Student: The target is an SDR family NAD(P)-dependent oxidoreductase from Alphaproteobacteria.

Target sequence: MAMLDGKTVLLTGATGHIAYSTSKAAVVAFTLNLARDYAPDGIRVNAVASGEVRTPMLESNLARTGCGLDDLTALVTYGRIGEPEEIAALTAFLASDEAGYLCGSVVEITGAQAVA

Starting minibinder: MRSDDFYTNYYDNESLSSSSDDILEDILRKIREVFDDVNFTVSKTSDDAFVVELSLDDDSFGDLYIVIAVR

This is the structural model for those sequences.
């Protein structure tokens, strides 16, 4: 049986990721467990993990630290950071009947940036 | 979340046990049991759906949202 200690999550071909966050592993396991617990009642549970998103908090942090938006954009593989409306659209879809077979999924919306 | 629904539906306590608010509270309790010092904000996104936004202290992967669709 695989150990789900969060520090040594070895259930995938991505074994050996030292920088793998225990917080992300815990969220993934938690989401699936919730989904299994509530699916018999017709309740779907999914999660969204976002990367860099252009929020007022991000803009405030950039102003405070002197970092430019272009510096963050350069770190995102897709070539731009996300907009809050894009996260909202995904969460609305997951909440809708159109996502009726999605249950227990963690969907990354990161512009292909590595987020763990 | 509509707090009035818990008791104004109370014509019967048993009927409250399956309401969307009861299910949300049950899930929030489980979140608190698993994640120490997590801050979260709950919002209603549709008729019977909730989004729980999590702020994790050691968050190396951005923001996390748990989307709960309740029938």
């Amino acid at each position: 049986m695989a150990m789900l200690d969060g520090k040594t999550v070895l259930l995938t071909g991505a074994t050996g990721h030292i920088a793998y966050s225990t917080s992300k592993a815990a969220v993934v396991a938690f989401t699936l467990n919730l989904a299994r617990d509530y699916a018999p009642d017709g309740i779907r549970v999914n999660a969204v993990a976002s990367g860099e998103v252009r929020t007022p908090m991000l803009e405030s942090n950039l102003a405070r630290t002197g970092c430019g938006l272009d510096d963050l954009t350069a770190l995102v593989t897709y070539g731009r950071i996300g907009e809050p409306e894009e996260i909202a659209a995904l969460t609305a879809f997951l909440a809708s009947d159109e996502a009726g077979y999605l249950c227990g999924s963690v969907v990354e919306i990161t512009g292909a940036q590595a987020v763990a | 979340m509509r707090s009035d629904d818990f008791y104004t539906n109370y014509y019967d306590n048993e009927s409250l046990s399956s309401s969307s608010d009861d299910i949300l509270e049950d899930i929030l309790r489980k979140i608190r049991e698993v994640f120490d010092d997590v801050n979260f904000t709950v919002s209603k996104t549709s008729d019977d759906a909730f989004v729980v936004e999590l702020s994790l202290d050691d968050d190396s992967f951005g923001d996390l949202y748990i989307v709960i669709a309740v029938r």

All structures and binding outcomes here are computed predictions, with no experiments behind them.

What does K30L/L64I/I68N/V70A do to the binder?

Tutor: Binder Lys30 starts out against target Phe30, with a salt bridge to Asp37 and a hydrogen bond to Tyr38. Binder Leu64 touches target Val27 and Ala49, Ile68 touches Val45, and Val70 touches Ile43. With the replacements, predicted affinity falls. No reliable pose emerges, so none can be singled out. The starting design remains the template, the best so far, on which the next design is built.

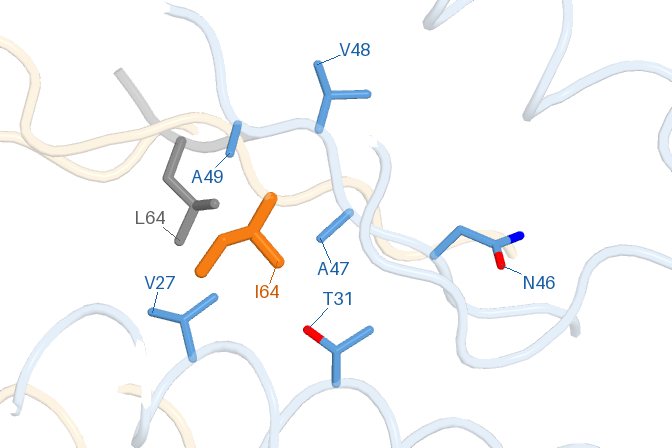
L64I is overlaid on the earlier pose near target Val27 and Ala49, with the old side chain gray, the new one orange and target residues blue. These views use one predicted model apiece and draw its polar contacts as dashes; some don't hold up in repeat predictions, and the text doesn't count them.

Student: What about L64H/Y65W?

Tutor: Both lie in the binder's fourth strand, where Leu64 meets target Val27 and Ala49, while Tyr65 pairs backbones with target Val48 and touches Ile87. This design ranks worse. It docks differently, with His64 hydrogen-bonded to target Ser50 and Trp65 against target residues including Tyr20, Lys24 and Val27. A more polar residue beside a bulkier one may not suit the original strand pairing.

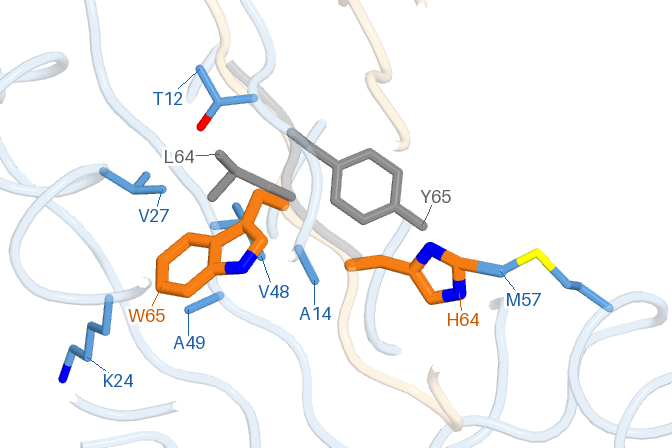
L64H and Y65W are shown with target Lys24, Val27, Val48 and Ala49.

Student: And D26H/V67M?

Tutor: Asp26, on the binder's helix, hydrogen-bonds to target Tyr38. Binder Val67 pairs backbones with target Asn46 and nestles against Thr91, Leu94 and Ala95. By the model, this design is less likely to bind. Its placement is uncertain; methionine may be too long for the valine's site, but either replacement could be responsible.

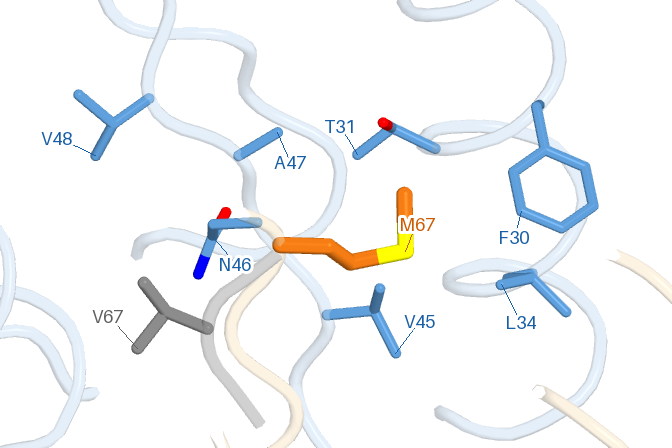
V67M appears with target Val45, Asn46 and Val48.

Student: What happens with M1P?

Tutor: Met1, at the binder's N-terminus, has no lasting contact with the target. Predicted affinity rises, and this becomes the template. Pro1 has no lasting contact either, but the pose shifts: binder Phe61 gains target Tyr20 and Gly51, binder Asp58 gains a backbone hydrogen bond to target Asn61, and binder Phe35 leaves target Phe30. The contacts don't explain how proline brings this about.

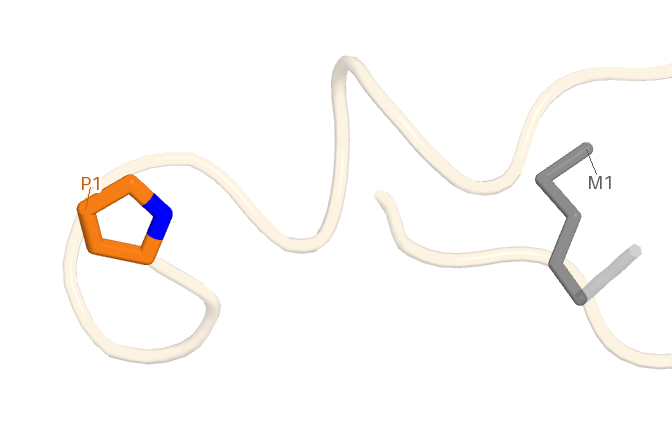
M1P is shown with the old binder overlaid on the new pose and no target residue near enough to draw.

Student: How about R71K, at the other end?

Tutor: Binder Arg71 only grazes target Gly42. The ranking is essentially unchanged, so the template keeps arginine. Lysine brushes target Asp41 and Gly42. Binder Asp58 loses its bond to target Asn61, which suggests that bond matters little.

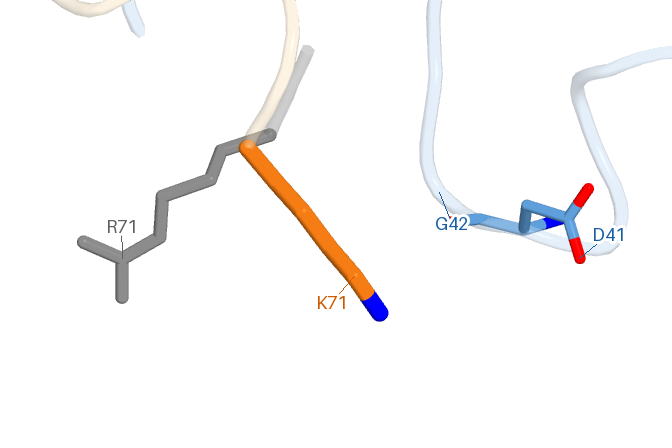
R71K is shown beside target Asp41 and Gly42.

Student: What does V34I/G62I do?

Tutor: Val34 in the binder's helix rests on target Phe30, and Gly62 in a binder loop skims target Tyr20, Ser50 and Gly51. The pair ranks worse. Ile34 keeps Phe30 and Ile62 leans on Tyr20, but the pose shifts and binder Phe61 loses target Tyr20, Gly51 and Thr110. A side chain at 62 may crowd its neighbor, though its effect isn't isolated here.

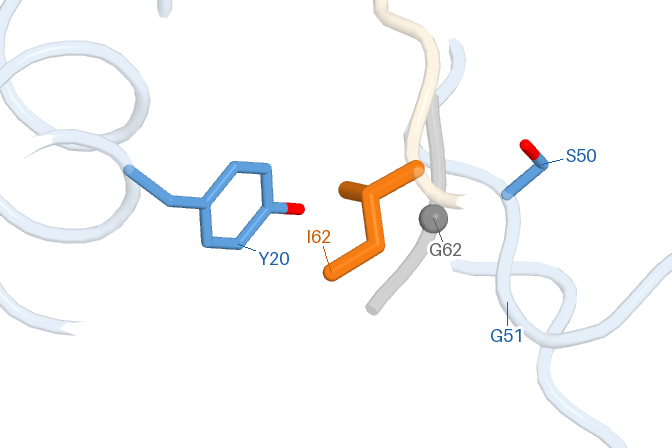
G62I is shown with target Tyr20, Ser50 and Gly51.

Student: And S60P, in the same loop?

Tutor: Binder Ser60 lightly touches target Gly16 and Tyr20. Predicted affinity falls with proline. Pro60 meets target Asn61 in a shifted pose, and among other rearrangements binder Phe61 loses target Gly51. Proline's restricted backbone may bend the loop unfavorably.

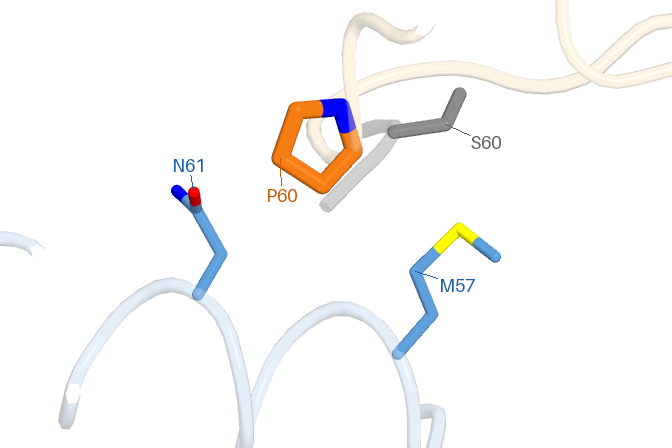
S60P appears near target Met57 and Asn61, with the old binder overlaid on the new pose.

Student: What about F61G?

Tutor: Binder Phe61 lies among target Tyr20, Gly51, Glu52, Thr110, Gln113 and Val115. The model finds this design less likely to bind. Glycine retains only faint contact with Gly51 and Glu52, so the likely cost is the surface that the ring buries.

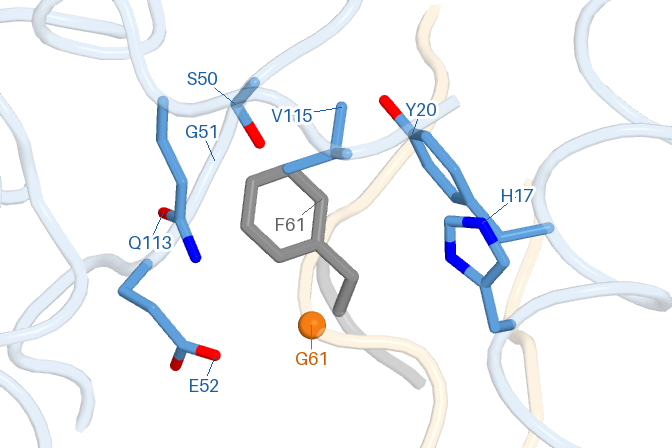
F61G is shown among target Tyr20, Gly51, Glu52, Gln113 and Val115.

Student: How does L56T fare?

Tutor: Leu56, in a binder loop, sits against target Tyr20. The replacement ranks worse. Thr56 makes no persistent contact, the pose shifts, and binder Phe61 also loses Tyr20. Threonine is probably too short and polar to cover that aromatic ring.

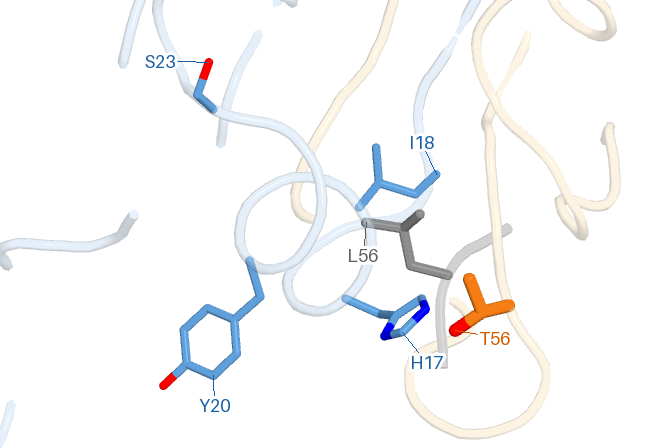
L56T is shown near target Tyr20 and Ser23.

Student: And V51T?

Tutor: Val51, in the binder's third strand, contacts target Thr91. Predicted affinity stays about level, and the template stands. Thr51 only skims Thr91, while binder Thr45 gains target Ala95 and binder Phe61 gains target His17. Threonine's similar shape may explain the tolerance.

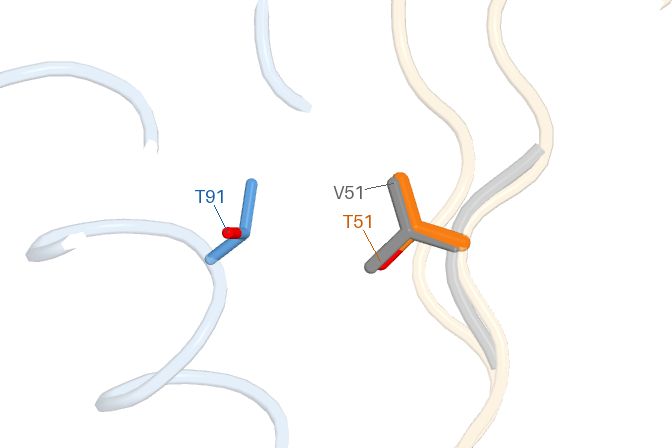
V51T is shown beside target Thr91.

Student: What does V67A do?

Tutor: Binder Val67 fits against target Thr91, Leu94 and Ala95, its backbone paired with Asn46. Predicted affinity falls sharply. Alanine keeps the backbone bond and Leu94 but loses Thr91 and Ala95, and the pose shifts. Strand pairing alone seems insufficient here without a side chain that fills the space beside the target helix.

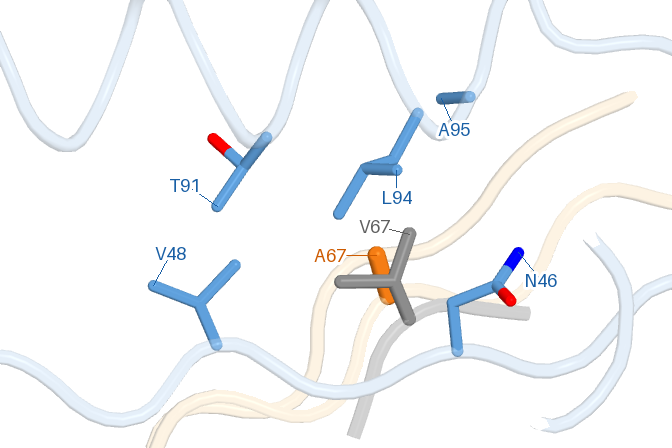
V67A is shown with target Asn46, Thr91, Leu94 and Ala95.

Student: What about D26E/L64F/I68V/A69D?

Tutor: In the template, binder Asp26 hydrogen-bonds to target Tyr38, and Leu64 touches target Tyr20, Ser23, Lys24, Val27 and Ala49. Binder Ile68 grazes target Ile43 and Arg44, while Ala69 pairs backbones with Arg44 and rests against it and Ala95. This design ranks better and becomes the template.

Glu26 keeps the hydrogen bond, Phe64 meets the same residues with a larger surface, and Val68 settles on target Val45. Asp69 adds a salt bridge to target Arg44, although it sits near the like-charged target Asp97. The bridge and fuller packing are plausible reasons, but the replacements come together, so none can take the credit.

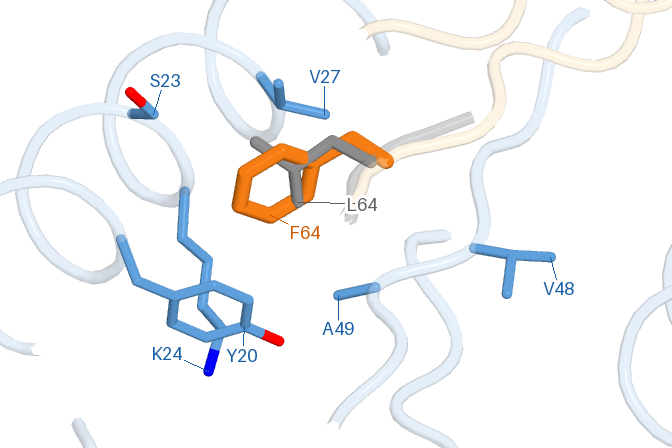
L64F is shown among target Tyr20, Ser23, Lys24, Val27 and Ala49.

Student: How does S3D/F61Y/F64Y/R71M compare?

Tutor: Binder Ser3 has no stable contact. Phe61 and Phe64 occupy their patches around target Tyr20, and Arg71 now forms a salt bridge with target Asp97. Binding becomes less likely, by the model. Neither Asp3 nor Tyr61 holds a contact, Tyr64 loses target Tyr20 and Ser23, and Met71 merely brushes target Gly42. The added hydroxyls may be hard to bury, though the lost bridge could also matter.

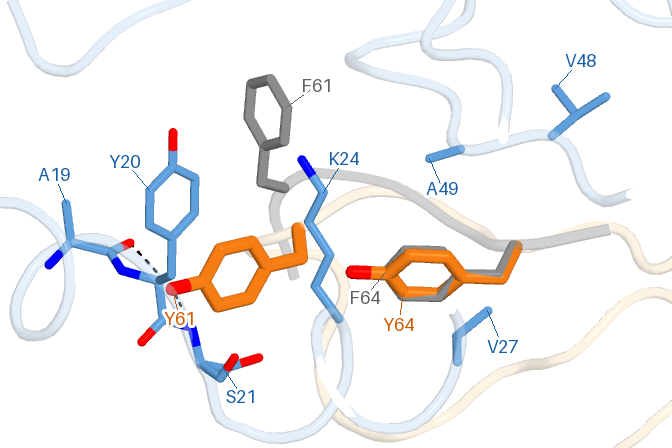
F61Y and F64Y are shown with target Tyr20, Lys24, Val27 and Ala49.

Student: And E14R/D63P?

Tutor: Binder Glu14 has no persistent contact, while Asp63 hydrogen-bonds to target Ser50, including backbone to backbone. The design ranks about the same and isn't carried forward. Arg14 stays unengaged, and Pro63, which lacks an amide hydrogen, loses the Ser50 bonds. Binder Phe61 trades target Tyr20 and Gly51 for Ser23, and binder Ile23 gains target Tyr38. These gains may offset the losses.

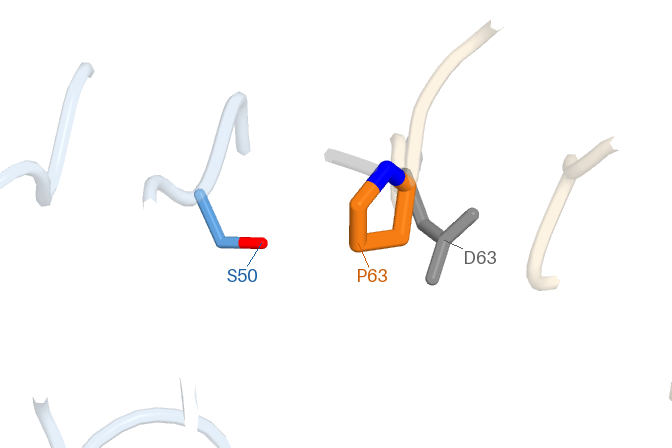
D63P is shown beside target Ser50.

Student: What happens with S3R/I31A?

Tutor: Binder Ser3 has no regular partner on the target, and Ile31 in the helix touches target Phe30. Predicted affinity rises, making this the template. Arg3 finds no partner either, Ala31 still touches Phe30, and binder Ile23 gains target Tyr38. A smaller side chain might let the helix settle better, but a contribution from the added charge can't be excluded.

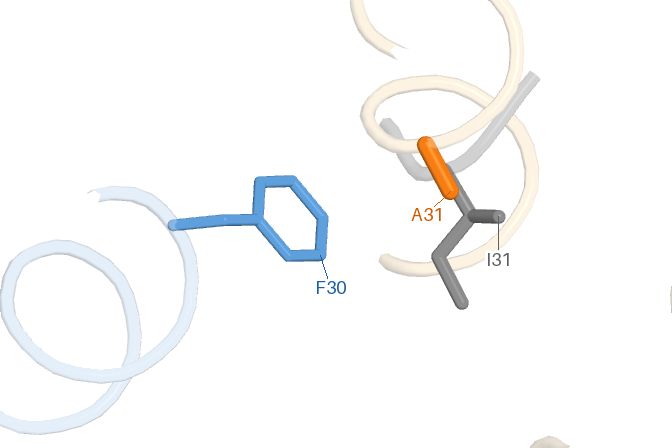
I31A is shown against target Phe30.

Student: What does G62R do?

Tutor: Binder Gly62 makes glancing contact with target Tyr20, Ser50 and Gly51. With arginine, the design ranks worse. Arg62 lies against target Tyr20, Gly51 and Glu52 and forms a salt bridge with Glu52, but binder Phe61 loses target Tyr20, Gly51 and Gln113. Like isoleucine, it may compete with Phe61 or disturb a loop shape that glycine allows.

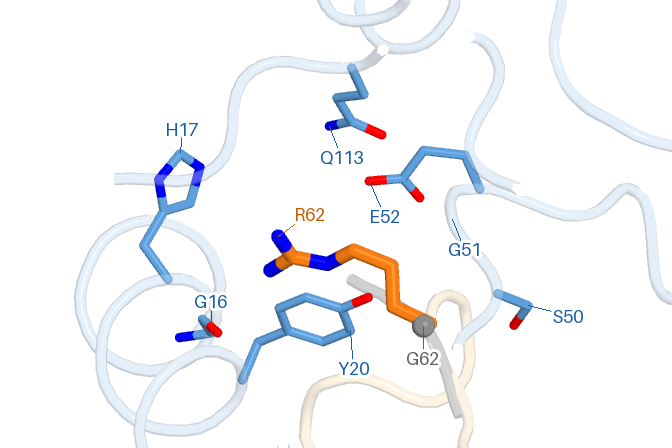
G62R is shown with target Tyr20, Gly51, Glu52 and Gln113.

Student: Which design is best overall?

Tutor: The one carrying M1P/S3R/D26E/I31A/L64F/I68V/A69D. It ranks far better than the start, and its interface is predicted with confidence.

Final sequence: PRRDDFYTNYYDNESLSSSSDDILEEILRKAREVFDDVNFTVSKTSDDAFVVELSLDDDSFGDFYIVVDVR

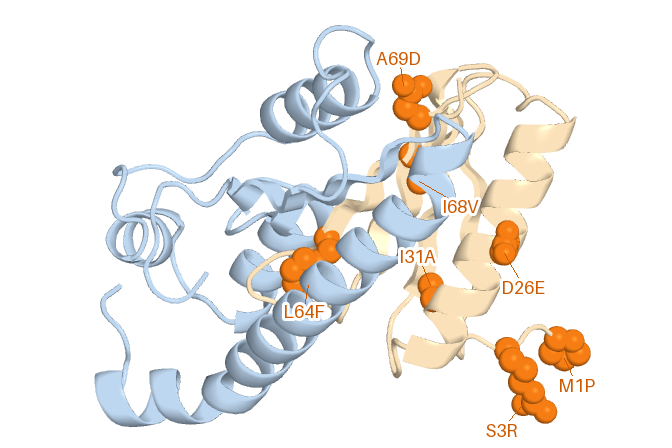
The final complex shows the target in pale blue and the binder in pale orange, with side chains that differ from the start as orange spheres.

Student: So what does this target want from a binder?

Tutor: The predictions favor strand pairing, with binder positions 65, 67 and 69 bonded to the backbone of target Val48, Asn46 and Arg44. Valine at 67 is the best-supported side chain, fitting against target Thr91, Leu94 and Ala95. Phenylalanine at 64, valine at 68 and aspartate at 69 are favored as part of a group.

In the binder's loop, the model prefers hydrophobic Leu56 and Phe61 around target Tyr20, with glycine at 62. The binder's helix covers target Phe30, Leu34 and Tyr38 with nonpolar residues, alanine being enough at 31, while its Glu26 and Lys30 reach target Tyr38 and Asp37.

The predictions argue against shrinking binder positions 56, 61 or 67, putting proline at 60, or adding bulk at 62, even when that brings a salt bridge. More polar rings at 61 and 64 also look unfavorable, though they appear only alongside other replacements.